The target was a YdhG-like domain-containing protein from Bacillales, with this sequence: MHPVKDPQVDEFIERLENPVQDIVSELRTLVFEAYPEMDEGFKWDKPSYAKEGLVCYMQTAKGHVNFGFYRGAELRDESNLLEGDGKKMRHVRLNRTDEIKSDELKLLIWDAVELNRK

The binder, a nanobody numbered sequentially along its chain, started out like this: QVQLQESGGGLVQPGGSLRLSCSASGSISSDAYFGWYRQALGKQRELVANIAPSGSAYYIDSVKGRFTISRDNAKNMVYLQMNSLKPEDTAVYFCNATQRLRSTGGRAYEYWGQGTQVTVSS

Predicted complex (target, then binder):
């Protein structure tokens, strides 16, 4: 079993400055750890992930990353990580790599895939 | 009004096995998620395994290949088969249920059992 990585995401990451580059790189690793068969793409000018529907995305800014979930309003979010006031989308705002709660995020990713299977 | 009752805990030698059971009573939705969490003395509660309505399961890395979560929807039962137990698995194990109610716009609600002690010691 092996992840299929999108070259457009590779190029996107190469152009990023730290700390954003390190954050995106670690999040990419977590996405594939949570779901190795995840479909990676580059959509709406950002890394975007799908499995049986849209799952999550990485919206970058100069000093932070919003790790977003397309159906975030429907997620259980046991650790209260999600923020945002949209109808469906929610995100986790990350300013540093040490803010990444790996186990909690992997659970959110898995939950988001399971939402699509309903 | 969902009530969860764990059973099957006990004392076991390293390398041994235990099977935990969780009985759910009350109004459980068919789209409920179930999970097992554990809390070792002096530590925060941590996820062990989760099972979706689809039957798909999620495990933390430290238990993958050793633990298996399963569910029997007809009996409203959830199980955790724990094999190759290690002293670091010693903890109180809690059953959890999460369900979304349509009347709340899909908001999830959590329910917890009282816990069952698992002790792995020579």
């Amino acid at each position: 079993m092996h992840p299929v990585k999108d070259p457009q995401v590779d190029e996107f990451i190469e152009r990023l400055e730290n700390p954003v580059q390190d954050i995106v790189s670690e999040l990419r690793t977590l996405v594939f750890e949570a779901y190795p068969e995840m479909d990676e793409g580059f959509k709406w000018d950002k890394p975007s992930y799908a499995k049986e529907g849209l799952v999550c995305y990485m919206q970058t800014a100069k000093g932070h990353v919003n790790f977003g979930f397309y159906r975030g309003a429907e997620l259980r979010d046991e650790s209260n990580l999600l923020e945002g006031d949209g109808k469906k989308m929610r995100h986790v705002r990350l300013n540093r790599t040490d803010e990444i709660k790996s186990d909690e995020l992997k659970l959110l990713i898995w939950d988001a895939v399971e939402l699509n299977r309903k | 009004q969902v009530q969860l009752q764990e059973s099957g805990g006990g004392l076991v030698q390293p390398g041994g096995s235990l099977r935990l059971s969780c009985s759910a009573s009350g109004s459980i939705s068919s789209d409920a998620y179930f999970g097992w969490y554990r809390q070792a003395l002096g530590k925060q509660r941590e996820l062990v395994a989760n099972i979706a309505p689809s039957g798909s399961a999620y495990y933390i890395d430290s238990v993958k290949g050793r633990f298996t979560i399963s569910r029997d929807n007809a009996k409203n039962m959830v199980y955790l088969q724990m094999n190759s137990l290690k002293p670091e698995d010693t903890a109180v194990y809690f059953c959890n249920a999460t369900q979304r109610l349509r009347s709340t716009g899909g908001r999830a609600y959590e329910y917890w059992g009282q816990g069952t002690q698992v002790t792995v010691s020579s």

Let's get our bearings on the target. The site was mostly helical, taking in E33, E74, S102, D103, K106, L107, W110, E114 and R117, with R76, E78 and K118 in loops. It offered a mixture of acidic, basic and hydrophobic side chains.

All the structures and effects you will hear about came from computer prediction, and nothing was measured. Each variant was compared with the best design up to that point, which I'll call the parent sequence. At the outset this was the starting nanobody, which could not be placed on the target with any confidence.

We began in CDR1 with Y33G, stripping the whole side chain from a tyrosine that had no contacts we could trust. The edit was predicted to be damaging. The variant's position on the target remained uncertain, so no particular lost contact could be blamed. Glycine may simply have left the loop more flexible and with less surface to offer.

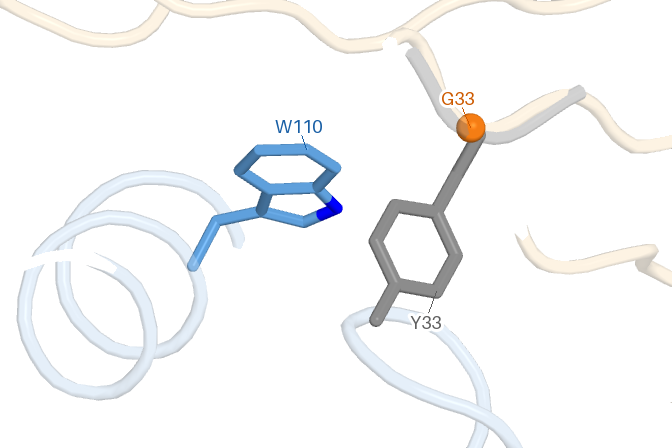
Y33G near the target's W110, with the old binder laid onto the new pose, the old side chain in gray, the new residue in orange and target residues in blue. Dashes in these pictures mark polar contacts in a single prediction; a bond that most other predictions lack is treated as absent in the text.

Over in CDR2, A52Q exchanged a small alanine, with no established partner, for a longer, polar glutamine. This too came out as damaging in the prediction. No reliable arrangement emerged, and we could not tell whether size or polarity was at fault.

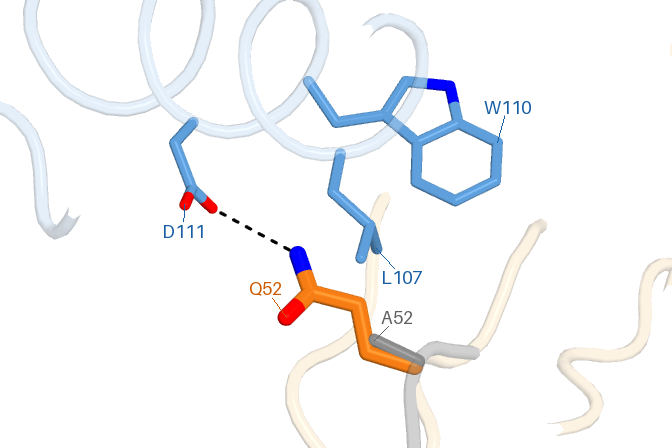
A52Q with the target's L107, W110 and D111, the old binder laid onto the new pose.

What about taking away a charge? D31I replaced a CDR1 aspartate, whose contacts were likewise unknown, with a branched hydrophobic residue. The predicted effect was damaging. The complex stayed ill defined, with no sign that isoleucine had found a surface to rest against.

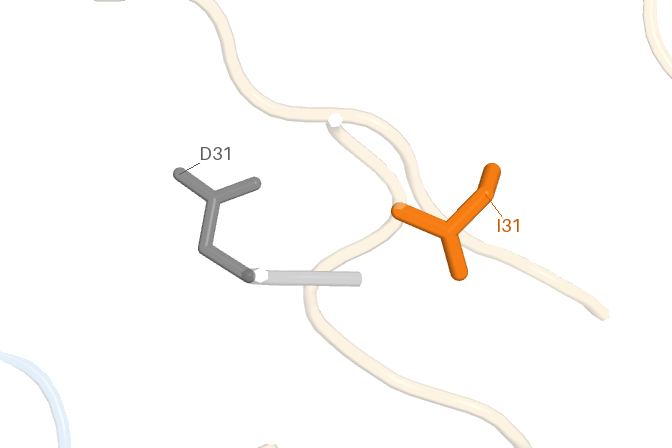
D31I, with the old binder laid onto the new pose and no target residue near enough to draw.

S54Q kept a CDR2 position polar but lengthened its reach, starting from a serine that had no dependable contact. Relative to the parent sequence, it was predicted to be damaging. Glutamine can both donate and accept hydrogen bonds, but with the docking still unsettled, none could be assigned to it.

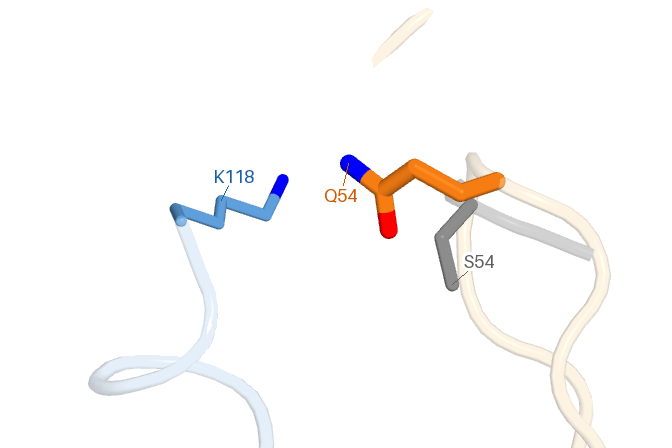
S54Q beside the target's K118, with the old binder laid onto the new pose.

At the start of CDR2, N50E turned a neutral asparagine, also without a known partner, into a negatively charged glutamate. The prediction marked it as damaging. A new charge generally needs water or an opposite charge nearby, though the structure was too uncertain to say whether this one had either.

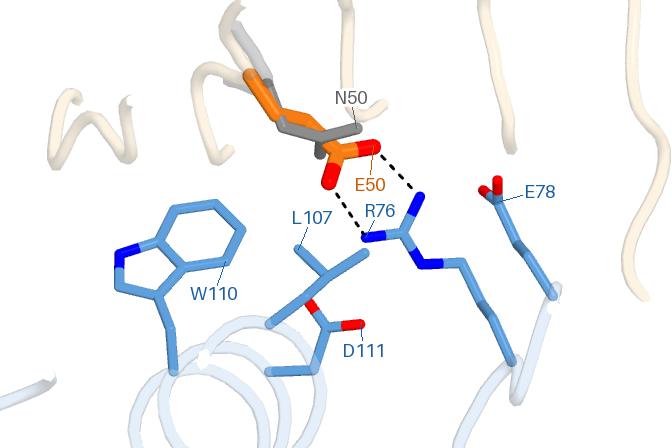
N50E among the target's R76, E78, L107, W110 and D111.

Then came S56Y, which put a large aromatic ring in place of another CDR2 serine with no assignable contacts. It was predicted to be damaging. Tyrosine is common in antibody binding sites, yet adding one here did not give the nanobody a definite place to sit.

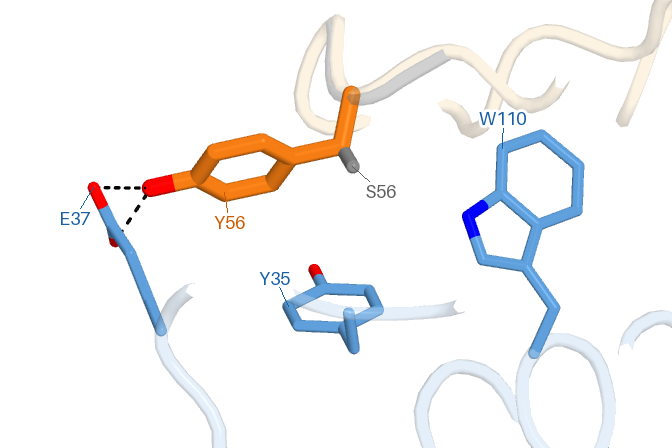
S56Y with the target's Y35, E37 and W110, the old binder laid onto the new pose.

I51P acted on the backbone as well as the side chain, introducing proline at a CDR2 isoleucine that had no known hold on the target. The computed effect was damaging, and the placement remained doubtful. This isoleucine usually points into the body of a nanobody, so proline may have disturbed the strand supporting the loop.

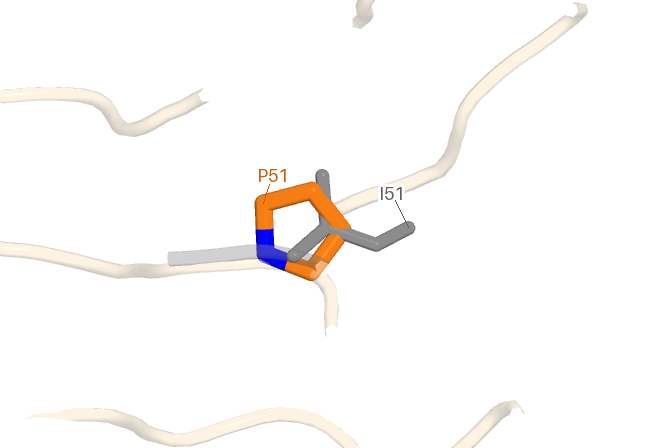
I51P, with the old binder laid onto the new pose and no target residue within drawing distance.

We returned to the CDR2 alanine, still without a defined partner, for A52W, which brought in the largest side chain available. That edit was predicted to be damaging. Once again there was no trustworthy interface to inspect. Both glutamine and tryptophan had done worse than alanine, hinting that the position had little room.

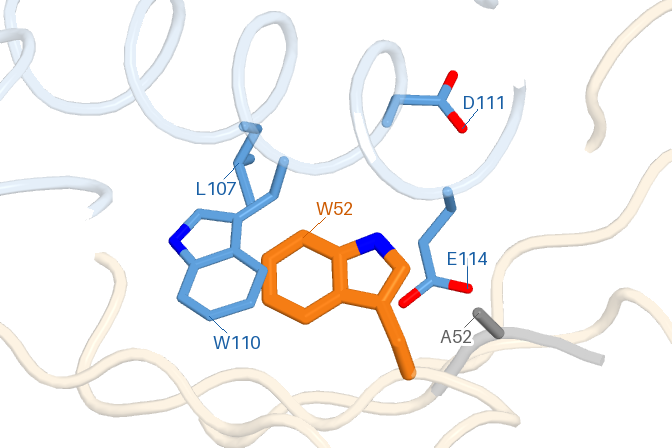
A52W alongside the target's L107, W110, D111 and E114.

In CDR3, R100P replaced a long, positively charged arginine, whose contacts were unresolved, with a compact proline. The edit was predicted to be advantageous, and this variant became the parent sequence. Now we had an interface to read, with P100 lying against the target's L115. Proline may have helped through that hydrophobic contact, by restricting the shape of the loop, or by removing an awkward charge. One edit could not separate those possibilities.

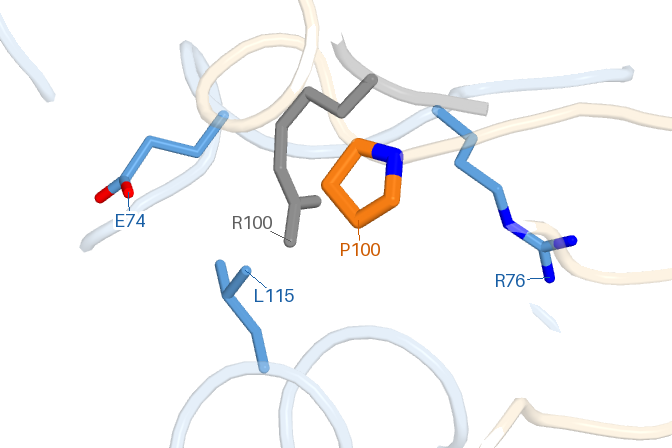
R100P with the target's E74, R76 and L115, the old binder laid onto the new pose.

Right next door, Q99E put a negative charge on a CDR3 glutamine that only grazed the target's R76. The prediction was that it would be damaging. You might have expected a salt bridge to the arginine, but the variant could no longer be docked with confidence. The contacts did not explain why, and Q99 stayed.

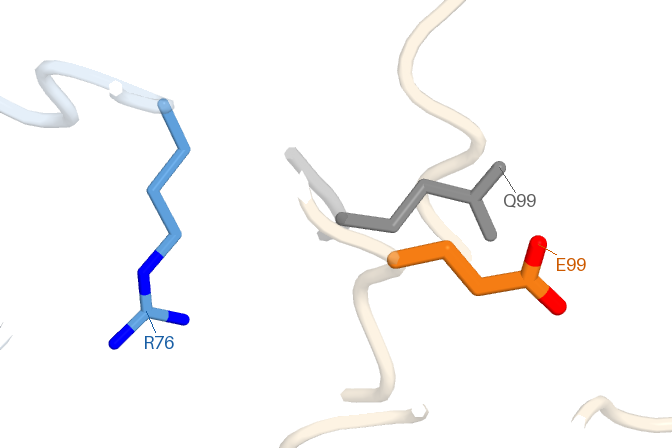
Q99E near the target's R76.

Y58F removed just the hydroxyl from a CDR2 tyrosine that rested on the target's K106, L107 and W110. It was predicted to be strongly advantageous, and we carried it forward, so the parent sequence now held R100P/Y58F.

Phenylalanine kept the same neighbors. Elsewhere, the binder's D61 gained a hydrogen bond involving the backbone with the target's D103, while the binder's L101 came away from the target's E74. A plausible reading is that leucine, tryptophan and the hydrocarbon stem of lysine made a greasy patch that suited a bare ring. The hydroxyl had shown no hydrogen bond to the target, and losing it may have let the nanobody settle more snugly.

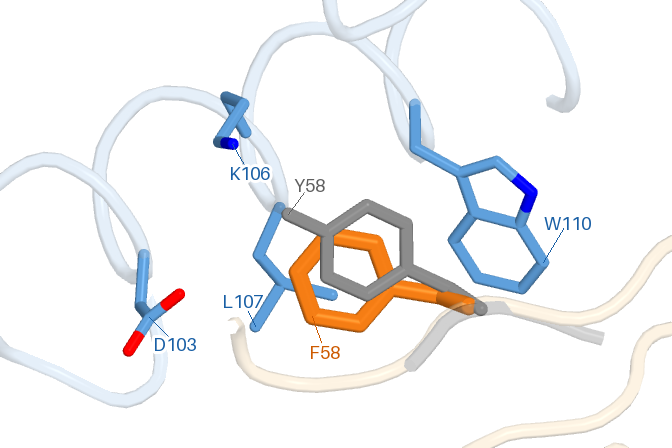
Y58F against the target's D103, K106, L107 and W110.

Back in CDR1, Y33D substituted a short acid for a tyrosine that by now lay against the target's R76 and W110. Here the predicted effect was severely damaging.

D33 formed a salt bridge with the target's K118, but it also sat close to the like charge of the target's D111, and the ring's packing was gone. The surroundings shifted too. The binder's T98 and E110 picked up the target's R76, by packing and by a salt bridge respectively, and P100 met the target's K118. Meanwhile the binder's N50 lost its hydrogen bond to the target's R76, and R102 left the target's L115. The new salt bridges apparently could not make up for the repulsion and the missing aromatic surface.

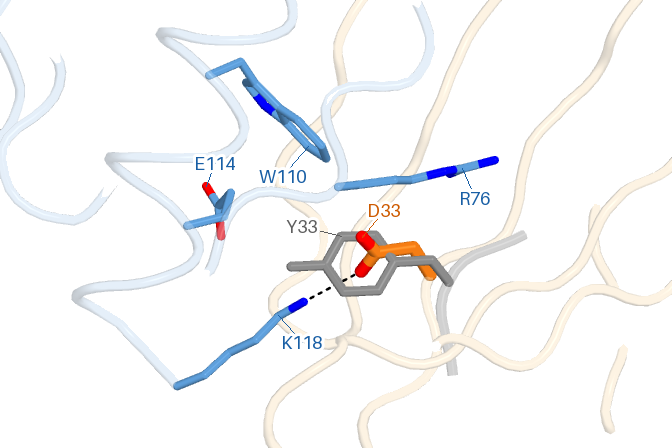
Y33D amid the target's R76, W110, E114 and K118.

S56G removed the side chain of a CDR2 serine that now hydrogen bonded to the target's W110 and E114 and also packed against that tryptophan. The variant was predicted to be damaging. Glycine only brushed those residues, and the hydrogen bonds had disappeared, which suggested that the little hydroxyl had been doing real work.

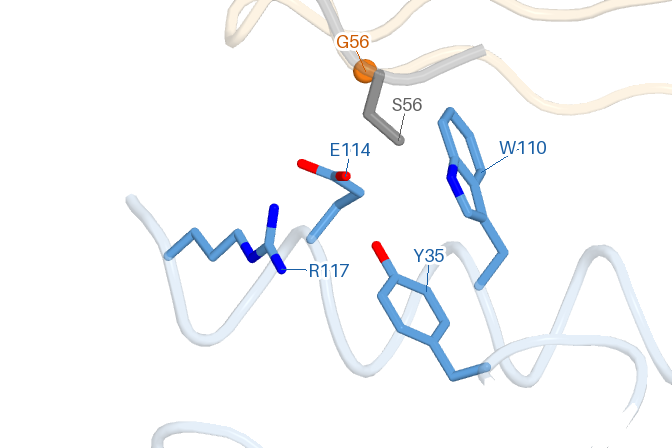
S56G with the target's Y35, W110, E114 and R117.

S56L went the other way, giving the same serine, with the same links to the target's W110 and E114, a larger hydrophobic replacement. This was predicted to be very damaging. Leucine still leaned on the tryptophan but made neither hydrogen bond. It probably shared glycine's problem and added another, by pushing nonpolar bulk toward a charged glutamate. Every replacement tried here, tyrosine included, had fallen short of serine.

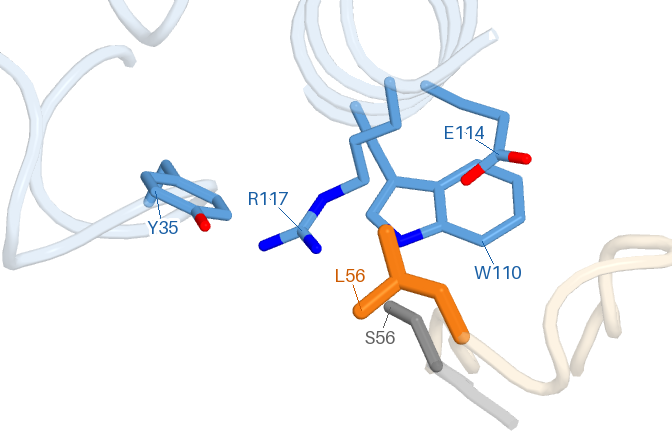
S56L with the target's Y35, W110, E114 and R117.

With F58M, the CDR2 ring sitting on the target's K106, L107 and W110 gave way to a flexible hydrophobic chain. The prediction found it heavily damaging.

Methionine reached the same residues. The binder's N50 and L101 even gained packing on the target's L107 and E74 respectively, although R102 lost the target's L115. So the list of neighbors did not account for the drop. Taking tyrosine, phenylalanine and methionine together, the patch seemed to prefer a flat, rigid and wholly nonpolar side chain.

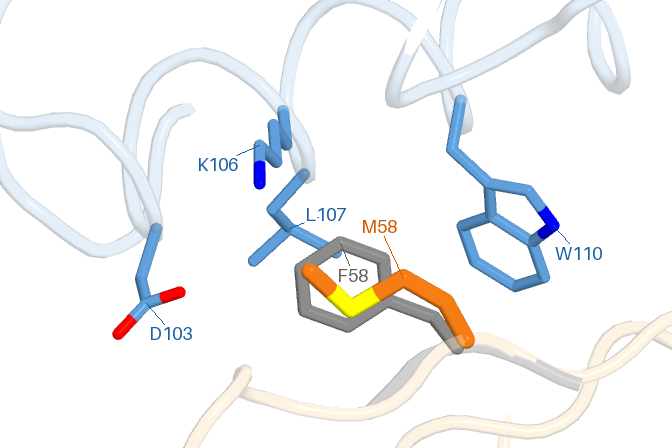
F58M against the target's D103, K106, L107 and W110.

L101V shortened a CDR3 leucine that was in contact with the target's L75. It was predicted to be tolerated, with essentially no change, and the parent sequence kept its leucine. Valine touched the target's E74 instead, and the binder's R102 slipped off the target's L115. This stretch of the loop seemed able to rearrange its contacts at little cost.

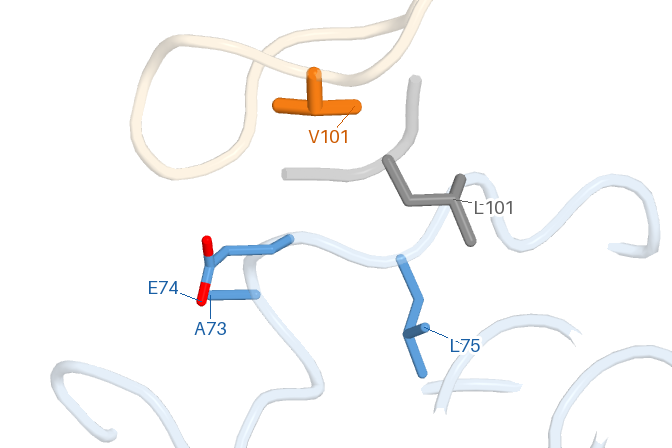
L101V near the target's A73, E74 and L75, with the old binder laid onto the new pose.

Farther along CDR3, E110D kept the negative charge but shortened the binder's E110, which had no lasting contact with the target. The edit was predicted to be advantageous and joined the parent sequence. Aspartate made no consistent contact either, so the interface offered no direct explanation. An indirect effect on the shape of CDR3 was possible, but that remained a guess.

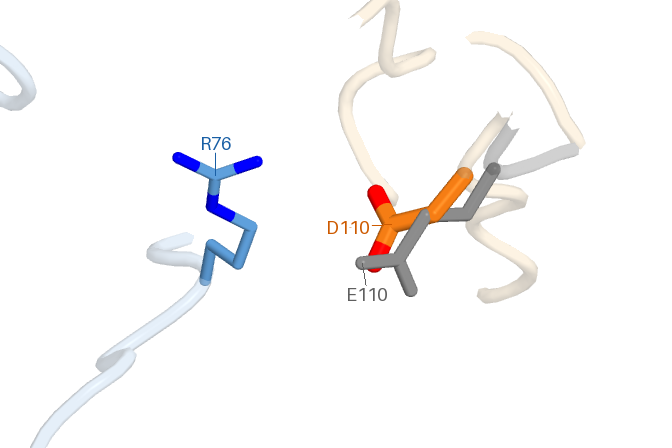
E110D in the binder, with the target's R76.

That left Y58F/R100P/E110D as the best design overall, with this sequence: QVQLQESGGGLVQPGGSLRLSCSASGSISSDAYFGWYRQALGKQRELVANIAPSGSAFYIDSVKGRFTISRDNAKNMVYLQMNSLKPEDTAVYFCNATQPLRSTGGRAYDYWGQGTQVTVSS

It was predicted to be far better than the starting nanobody, and its modelled interface was a confident one. The target's W110 lay at the center, surrounded by the binder's Y33, N50, A52, S56 and F58. The framework took part as well, with L47 on the target's L107 and Y37 hydrogen bonded to the target's E78. The binder's I60 and D61 both met the target's D103, and D61 combined its backbone hydrogen bond there with a salt bridge to the target's K106.

Not everything was ideal. The binder's D61 was near the like charge of the target's D103, as was R102 where it packed on the target's K118. And P100 no longer showed its contact with the target's L115, which made that contact a less convincing reason for the proline's benefit.

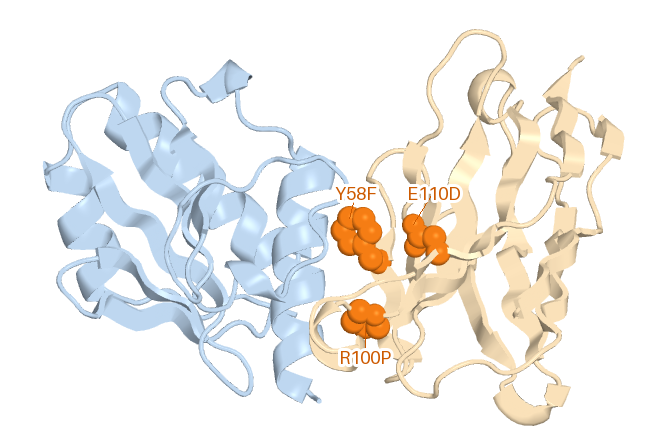
The whole final complex, with the target in pale blue, the binder in pale orange and the side chains that differ from the start as orange spheres.

So what did this target want from a binder? The predictions favored covering its W110 and the neighboring K106 and L107 with aromatic surface: phenylalanine at binder position 58, ahead of both tyrosine and methionine, and tyrosine at 33, which also reached the target's K118. Beside that patch they favored small residues, with serines at 54 and 56 hydrogen bonding to the target's E114 and alanine at 52 fitting against its W110 and E114. In CDR3 they preferred proline at 100 and aspartate at 110, for reasons the contacts left open, and accepted leucine or valine at 101.

They argued against losing the ring at binder position 33 or 58, losing the serine at 56, and putting acids at 33 or 99 even with a basic target residue nearby. More tentatively, since those variants never had a reliable pose, they also argued against bulk at 52 or 54, glutamate at 50, proline at 51 and isoleucine at 31. Above all, the predictions favored flat rings on the target's hydrophobic patch, with small hydrogen-bonding side chains at its edge.